# Binding the loops and helices of a Viridibacillus IclR-ED domain

This site asks a binder to meet polar and nonpolar chemistry side by side. Its loops carry amides and carboxylates that pay a price for leaving water, its helices carry basic side chains, and hydrophobic groups lie among them. The target is an IclR-ED domain-containing protein from Viridibacillus, and the binder is a helical miniprotein of 63 residues.

Target sequence: MKATEQRTLQNGLRMLELLKRHPKLKATEIGDELGLSSTSTYRILAILQEYKLITKEKSYFQVNQAFFQTVIVNLKKIPWHELKTPFEVVKEIQENVYLAVIEDEQLVTKRIVNREGIEIDVQSRKRESKVHHSAIGKVLLSFSSDEDQKALINNIDFTPMTAQTFQEKDLFLRHIQEINKRGYAIDDEETEIGMRCIAAPILINHEVVAAFAVSGSTENLSRRKFNQLSKKIISFSHLVAEELIHLSR

Starting binder: MSKYFREAVEDLLELVDTGDKELAEYAEYRLAPLEQSARKEGDEEGERTARRARRKVRKFLSR

Predicted complex (target, then binder):
């Protein structure tokens, strides 16, 4: 890549970052903030407009919300198997890795990479309507809108899988509020005795679009490691979000 | 009270022994559903045991 092309790309990215922090700006304000000439500013803005990354209303430029809505709406078309991050997680943590979404009020697994680094076929897996005992389900629920939370929670059958499973609505509501505060969920023998799962939300534009999780035995995922593991899982969920945005273009 | 239940309560209490406040807060959160499970099953000994454990964790957290 030529040096001039690299600089133009860098400045285009800087403009997008600026418009995320300041939702509406004039071209002169963008140029002044980034230290660009008027000519360079208008030229780069025109490119961003041509690729529909920004829009102009009167004299103001902003991020194109329709573009981001298209990305969110097309989650079913994302090539989940092209994500490289799950393999990097298995390499570091050496536990099974899962990616899942909620579709039509059901949990749908999109990717599995086992602890040996081998991808597992997801086409045979059933959709799951019980979300209250899985780390993935709990984190997706915890980061949903208040309206969606109420709808999903009111329909939960609190049949316990184990003695660790939450069995009452009020206690579960407090639990998911804590998940939202901490940024991760744990399935701590709630689905099956001897098994643990840690999940974090994949957020794009402050909205949960998927969940990222690791799963393993209680011996491997000991509670003493939760502080360290949660930080790693949250960090990897950010990398997955970045990769999803890249691949959706 | 089952052996699994007793061991689950004891394991959560051991998180307090680490001195880590976040792990102790986690232990308190996990003892709540155990207490509730025992109550629903009519296990009075299990309910009392989980409640006592929760008080011990809360005492540590208040320091």

All structures here are predicted, and every outcome comes from scoring those models, with nothing measured. Each mutant is made from the incumbent, the best design so far, and compared with it. Mutations always refer to the binder, whose residues run from 1 to 63; every higher number here belongs to the target.

## Around the target's Q164 and D188

Y4K makes predicted binding much weaker. In the binder's first helix, Y4 hydrogen-bonds to target Q164 and rests against I193. With lysine there, the complex cannot be modelled with confidence. A flexible, charged chain is probably a poor substitute for a ring beside a hydrophobic residue.

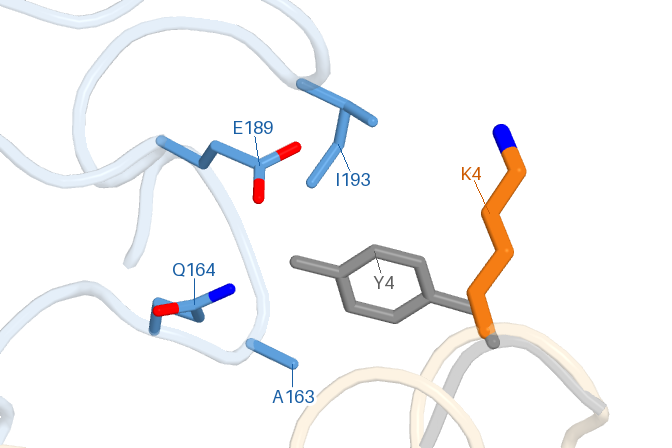
Y4K beside target Q164, E189 and I193, with the old side chain gray, the new one orange and target residues blue. These views use one predicted model apiece and draw its polar contacts as dashes; the text follows the consensus of the predictions, so the two can differ.

Y26F scores far below the incumbent. Y26, in the second helix, lies against target I186, D188, R223 and F226 and hydrogen-bonds to D188. Phenylalanine keeps the ring, yet no reliable binding mode emerges. Since only the hydroxyl is removed, the likely cause is that the D188 carboxylate needs a polar partner when covered.

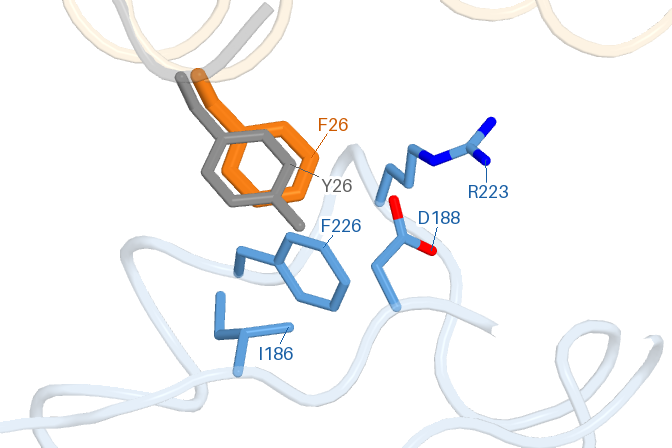
Y26F among target I186, D188, R223 and F226.

With L12K/K40N, predicted affinity decreases. In the first helix, K12 gives up leucine's packing on target R223 for a hydrogen bond to Q164 and a salt bridge with D188. In the second, N40 hydrogen-bonds to Q167 but loses lysine's packing against Q167 and E168. Binder Y26 also stops packing on D188, and R30 loses a hydrogen bond to Q164. The new lysine may compete for their partners, although the two mutations cannot be judged separately.

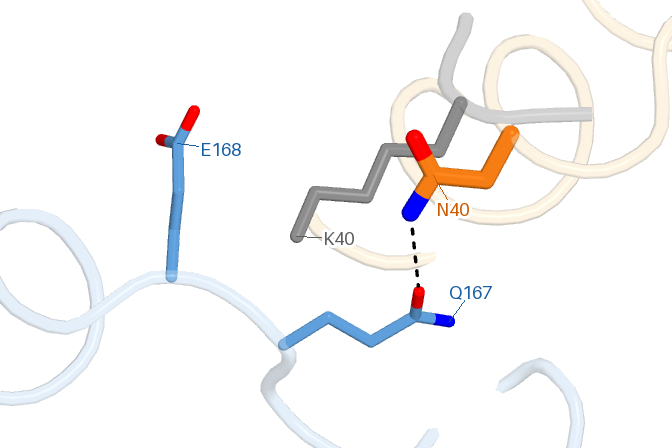
K40N next to target Q167 and E168.

R30Y is markedly inferior by the score. From the second helix, R30 forms a salt bridge with target E190 and hydrogen-bonds to Q164, including its backbone, despite the like charge of K138 nearby. The tyrosine mutant has no dependable placement on the target, plausibly because tyrosine supplies neither the charge nor the several donors of a guanidinium group.

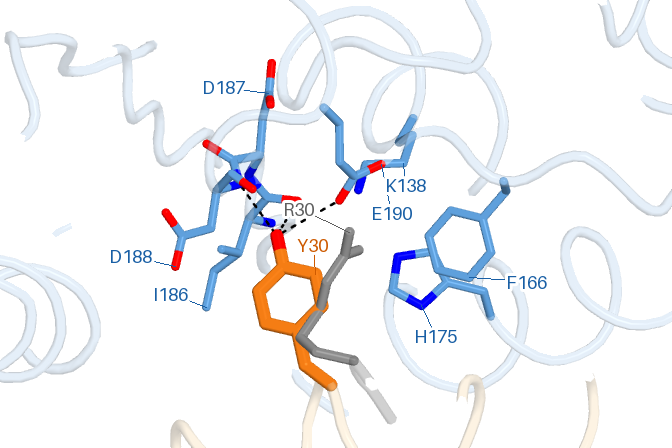
R30Y with target K138, F166, D188 and E190.

## The target loop from A163 to E168 and its flanks

K40H improves the modelled interface and becomes the incumbent. K40 reaches the backbone of target Q167 and packs along Q167 and E168, whereas histidine leans on Q167 and hydrogen-bonds to E168. Binder R39 gains a salt bridge with E168, and Y4 a hydrogen bond to E189. The compact polar ring may seat this end of the helix more favorably.

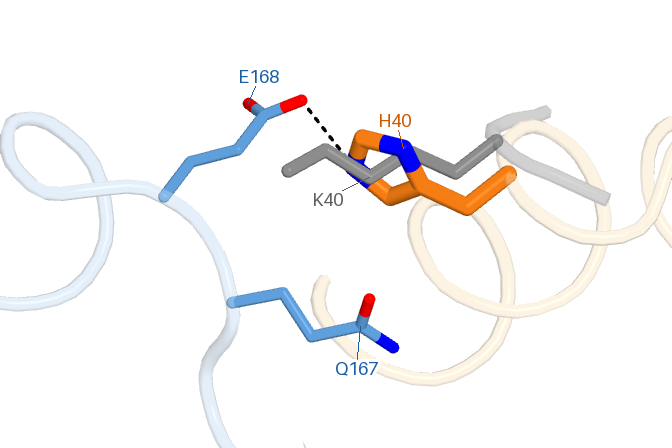
K40H beside target Q167 and E168.

On this background, L34Y sharply lowers predicted affinity. L34, in the second helix, packs against target A163 and Q164. Tyrosine hydrogen-bonds to Q164 but leaves A163, while binder Y4 and R30 each lose a hydrogen bond to Q164 and P33 comes away from L171. The larger ring appears to disrupt more than it contributes.

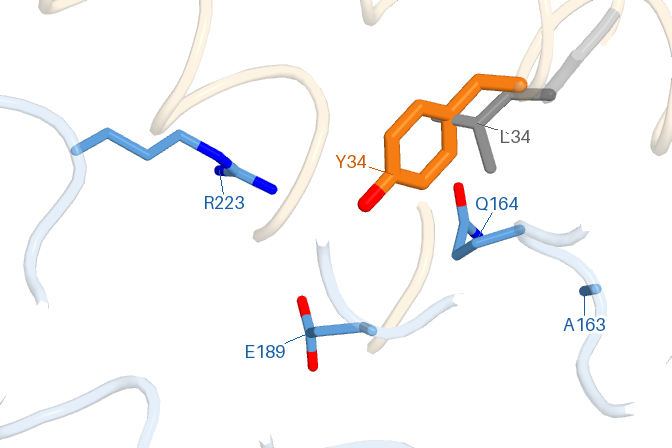
L34Y near target A163, Q164 and E189.

Y4F/E14D scores below the incumbent. F4 packs against target A163, Q164, E189 and I193, but cannot make tyrosine's hydrogen bonds to Q164 and E189. Position 14, in the same helix, goes from grazing R224 to a backbone hydrogen bond with it, and binder D11 gains a salt bridge with R223. The missing hydroxyl is a reasonable suspect, though E14D may contribute.

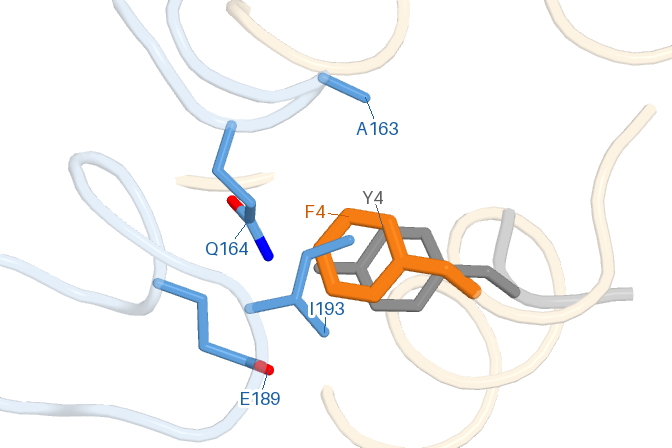
Y4F among target A163, Q164, E189 and I193.

For L23I/R39W, predicted binding is far weaker. Both positions are in the second helix, where L23 only brushes target R223, R224, F226 and N227, and R39 pairs with E168. The mutant yields no trustworthy model of the complex. Tryptophan forfeits the salt bridge, and β-branched isoleucine could disturb the helix, so either might be responsible.

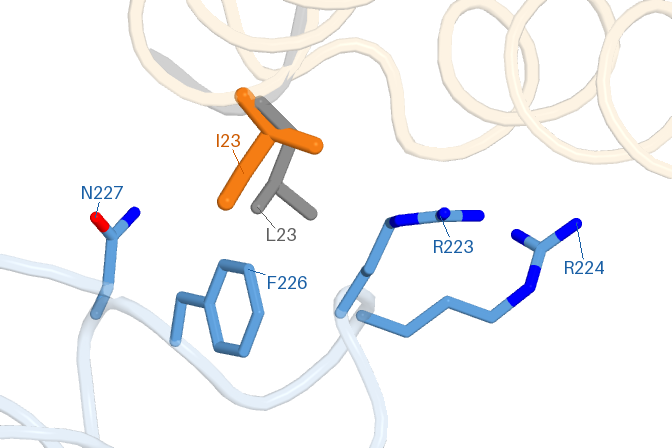
L23I near target R223, R224, F226 and N227.

The modelled interface deteriorates with L34S. Serine exchanges leucine's packing on target A163 and Q164 for a hydrogen bond to Q164. Binder Y4 loses its own bond to Q164, and S37 leaves A163; added packing by L15, L23 and R30 does not compensate. Both a larger and a smaller hydroxyl-bearing residue thus fall short, suggesting that position 34 suits a medium-sized nonpolar group.

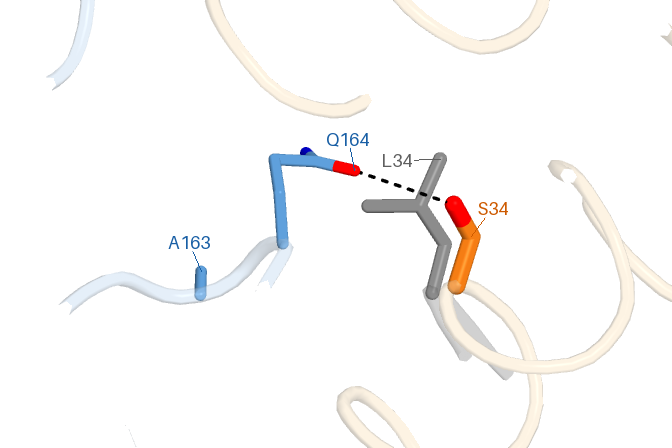
L34S against target A163 and Q164.

S37M is inferior by the score. The small S37 in the second helix sits against target A163, while methionine reaches D170 and L171 in a shifted binding mode. Binder Y4 abandons Q164 and E189 for E168 and L171. The longer side chain probably does not fit the original arrangement.

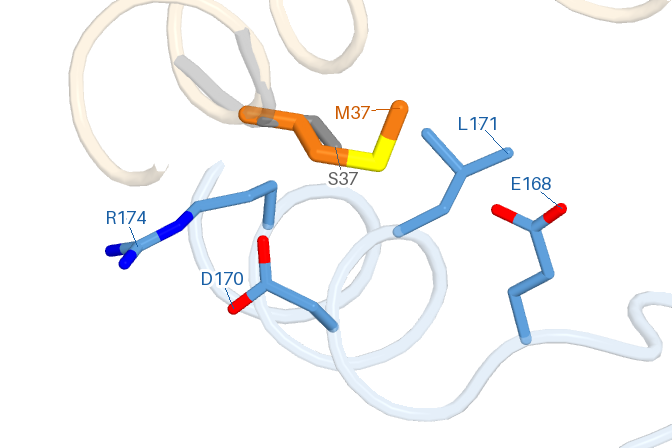
S37M with target E168, D170, L171 and R174, the old binder laid onto the new pose.

Y4R/Q36S weakens predicted binding. R4 holds no persistent contact in place of tyrosine's with target Q164, E189 and I193. In the second helix, S36 retains glutamine's hydrogen bond and packing with E168 but no longer reaches L171. Both losses could matter, and the first is consistent with Y4K: a positive charge seems not to replace the phenol.

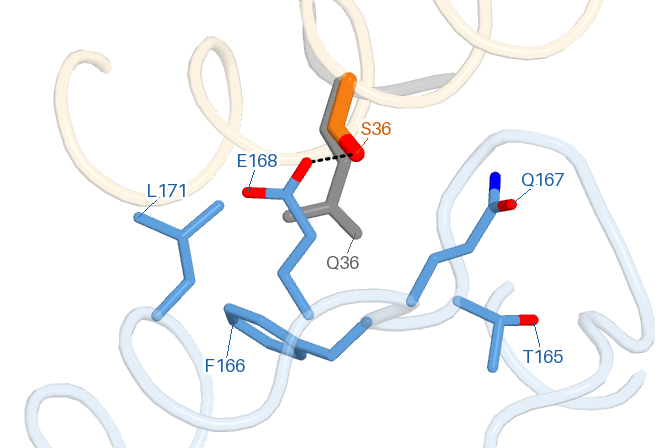
Q36S beside target Q167, E168 and L171.

## The target helices bearing L171 and R223

Y29F leaves predicted affinity about the same, and the incumbent stays. Y29, in the second helix, hydrogen-bonds to and packs on target E178; phenylalanine packs on H175 and E178. This hydroxyl looks dispensable, unlike that of Y26, perhaps because the added packing offsets its loss.

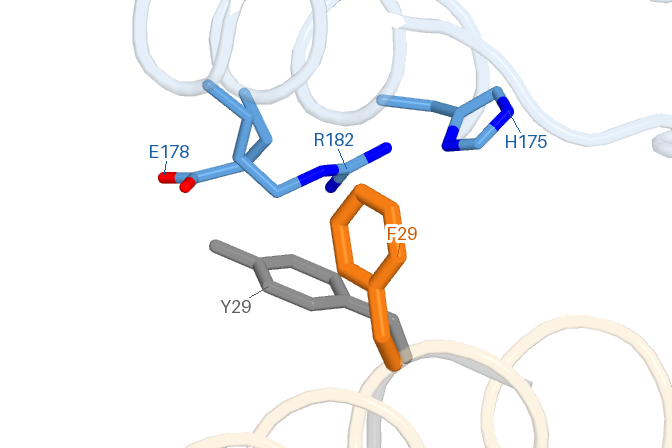
Y29F near target H175, E178 and R182.

Y4R/Y26R scores far below the incumbent. It removes the ring against target E189 and I193 together with the ring against I186, D188 and F226, and the binder finds no credible position. Arginine could in principle pair with either carboxylate, but charge evidently does not make up for the tyrosines. Each one's share of the loss is unresolved.

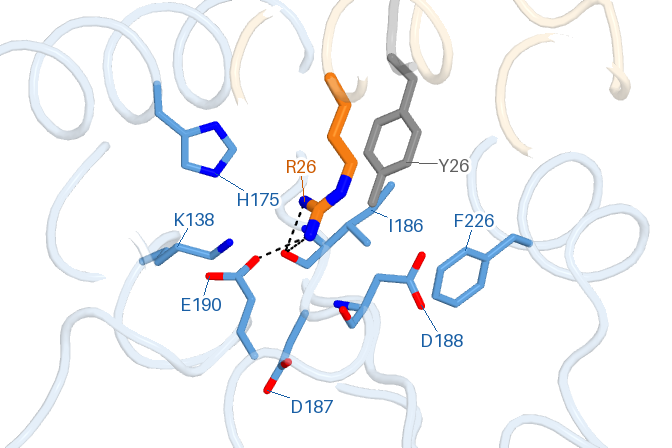
Y26R among target I186, D188, E190 and F226.

With P33V, predicted binding is stronger, and this mutant becomes the incumbent. P33 packs on target F166 and L171, and valine on Q164 and F166. Binder Y29 gains packing on R174 and S37 a hydrogen bond to the A163 backbone, though Q36 loses its bond to E168. Valine keeps the position nonpolar and restores a backbone NH within the second helix, which may let its neighbors settle better.

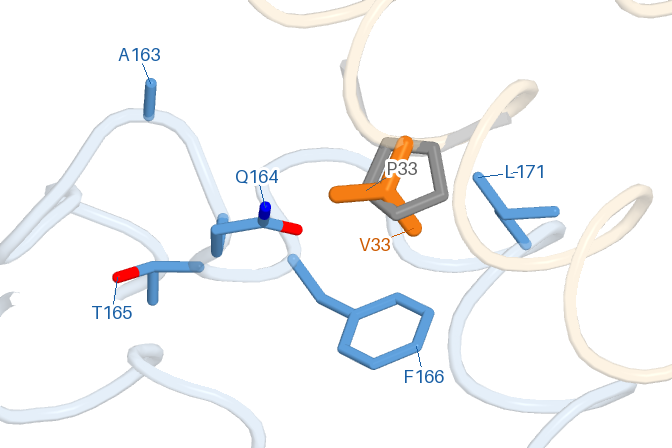
P33V beside target Q164, F166 and L171.

L12F/Y29F is superior by the score and is carried forward. F12 keeps leucine's contact with target R223 and adds Q164. Y29, which in the incumbent hydrogen-bonds to the backbone of L171 and H175, gives way to a phenylalanine that keeps the packing on L171, R174 and H175 and adds F166. Binder V33 and Q36 also gain contact with L171, suggesting a more continuous nonpolar patch. Y29F alone was neutral, but that was before P33V, so the gain cannot be assigned to L12F.

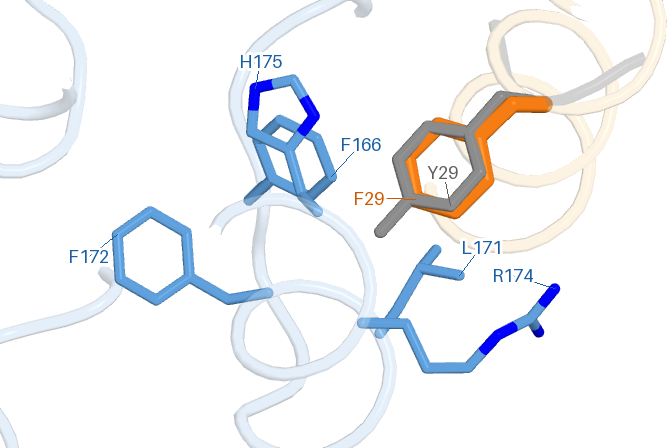
Y29F against target F166, L171, R174 and H175.

E22N scores level with the incumbent and is not kept. At position 22 in the second helix, both side chains barely reach target N227. Binder Q36 gains a hydrogen bond to the T165 backbone, without evident benefit. So marginal a position probably matters little to the interface.

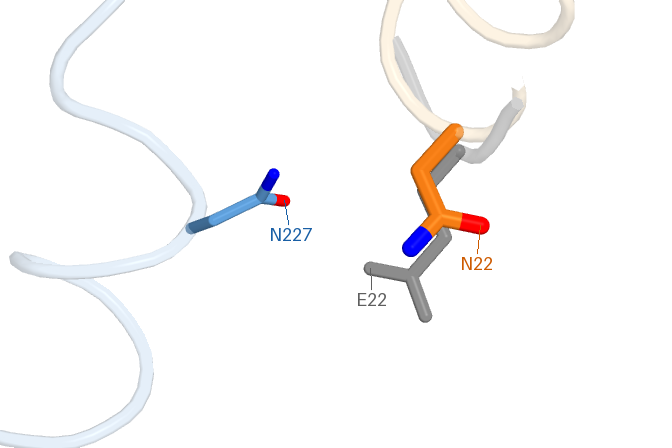
E22N near target N227.

## The interface as a whole

The best design carries L12F/Y29F/P33V/K40H. It scores far above the starting binder, and its interface is predicted with confidence.

Final binder: MSKYFREAVEDFLELVDTGDKELAEYAEFRLAVLEQSARHEGDEEGERTARRARRKVRKFLSR

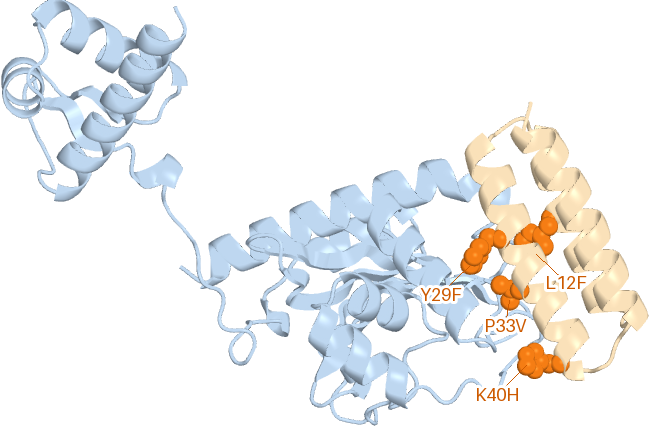
The final complex, with the target pale blue, the binder pale orange and side chains that differ from the start as orange spheres.

The predictions favor precise polar anchors surrounded by well-fitted packing. They call for tyrosine at binder position 26, bonding to target D188 over I186 and F226; arginine at 30, joining E190 and Q164; and tyrosine at 4, bonding to Q164 and E189 beside I193.

Nearby, the models favor valine at 33 and an aromatic ring at 29 against target F166 and L171, with leucine at 34 and a small residue at 37 against A163. Histidine at 40, accompanied by Q36 and R39, suits Q167 and E168. A nonpolar residue at 12 appears to suit R223, though the evidence comes only from paired mutations.

The changes to avoid, by these predictions, are replacing the anchors, even with close relatives, adding bulk at 34 or 37, and trading packing for new hydrogen bonds to Q164, which the binder already engages.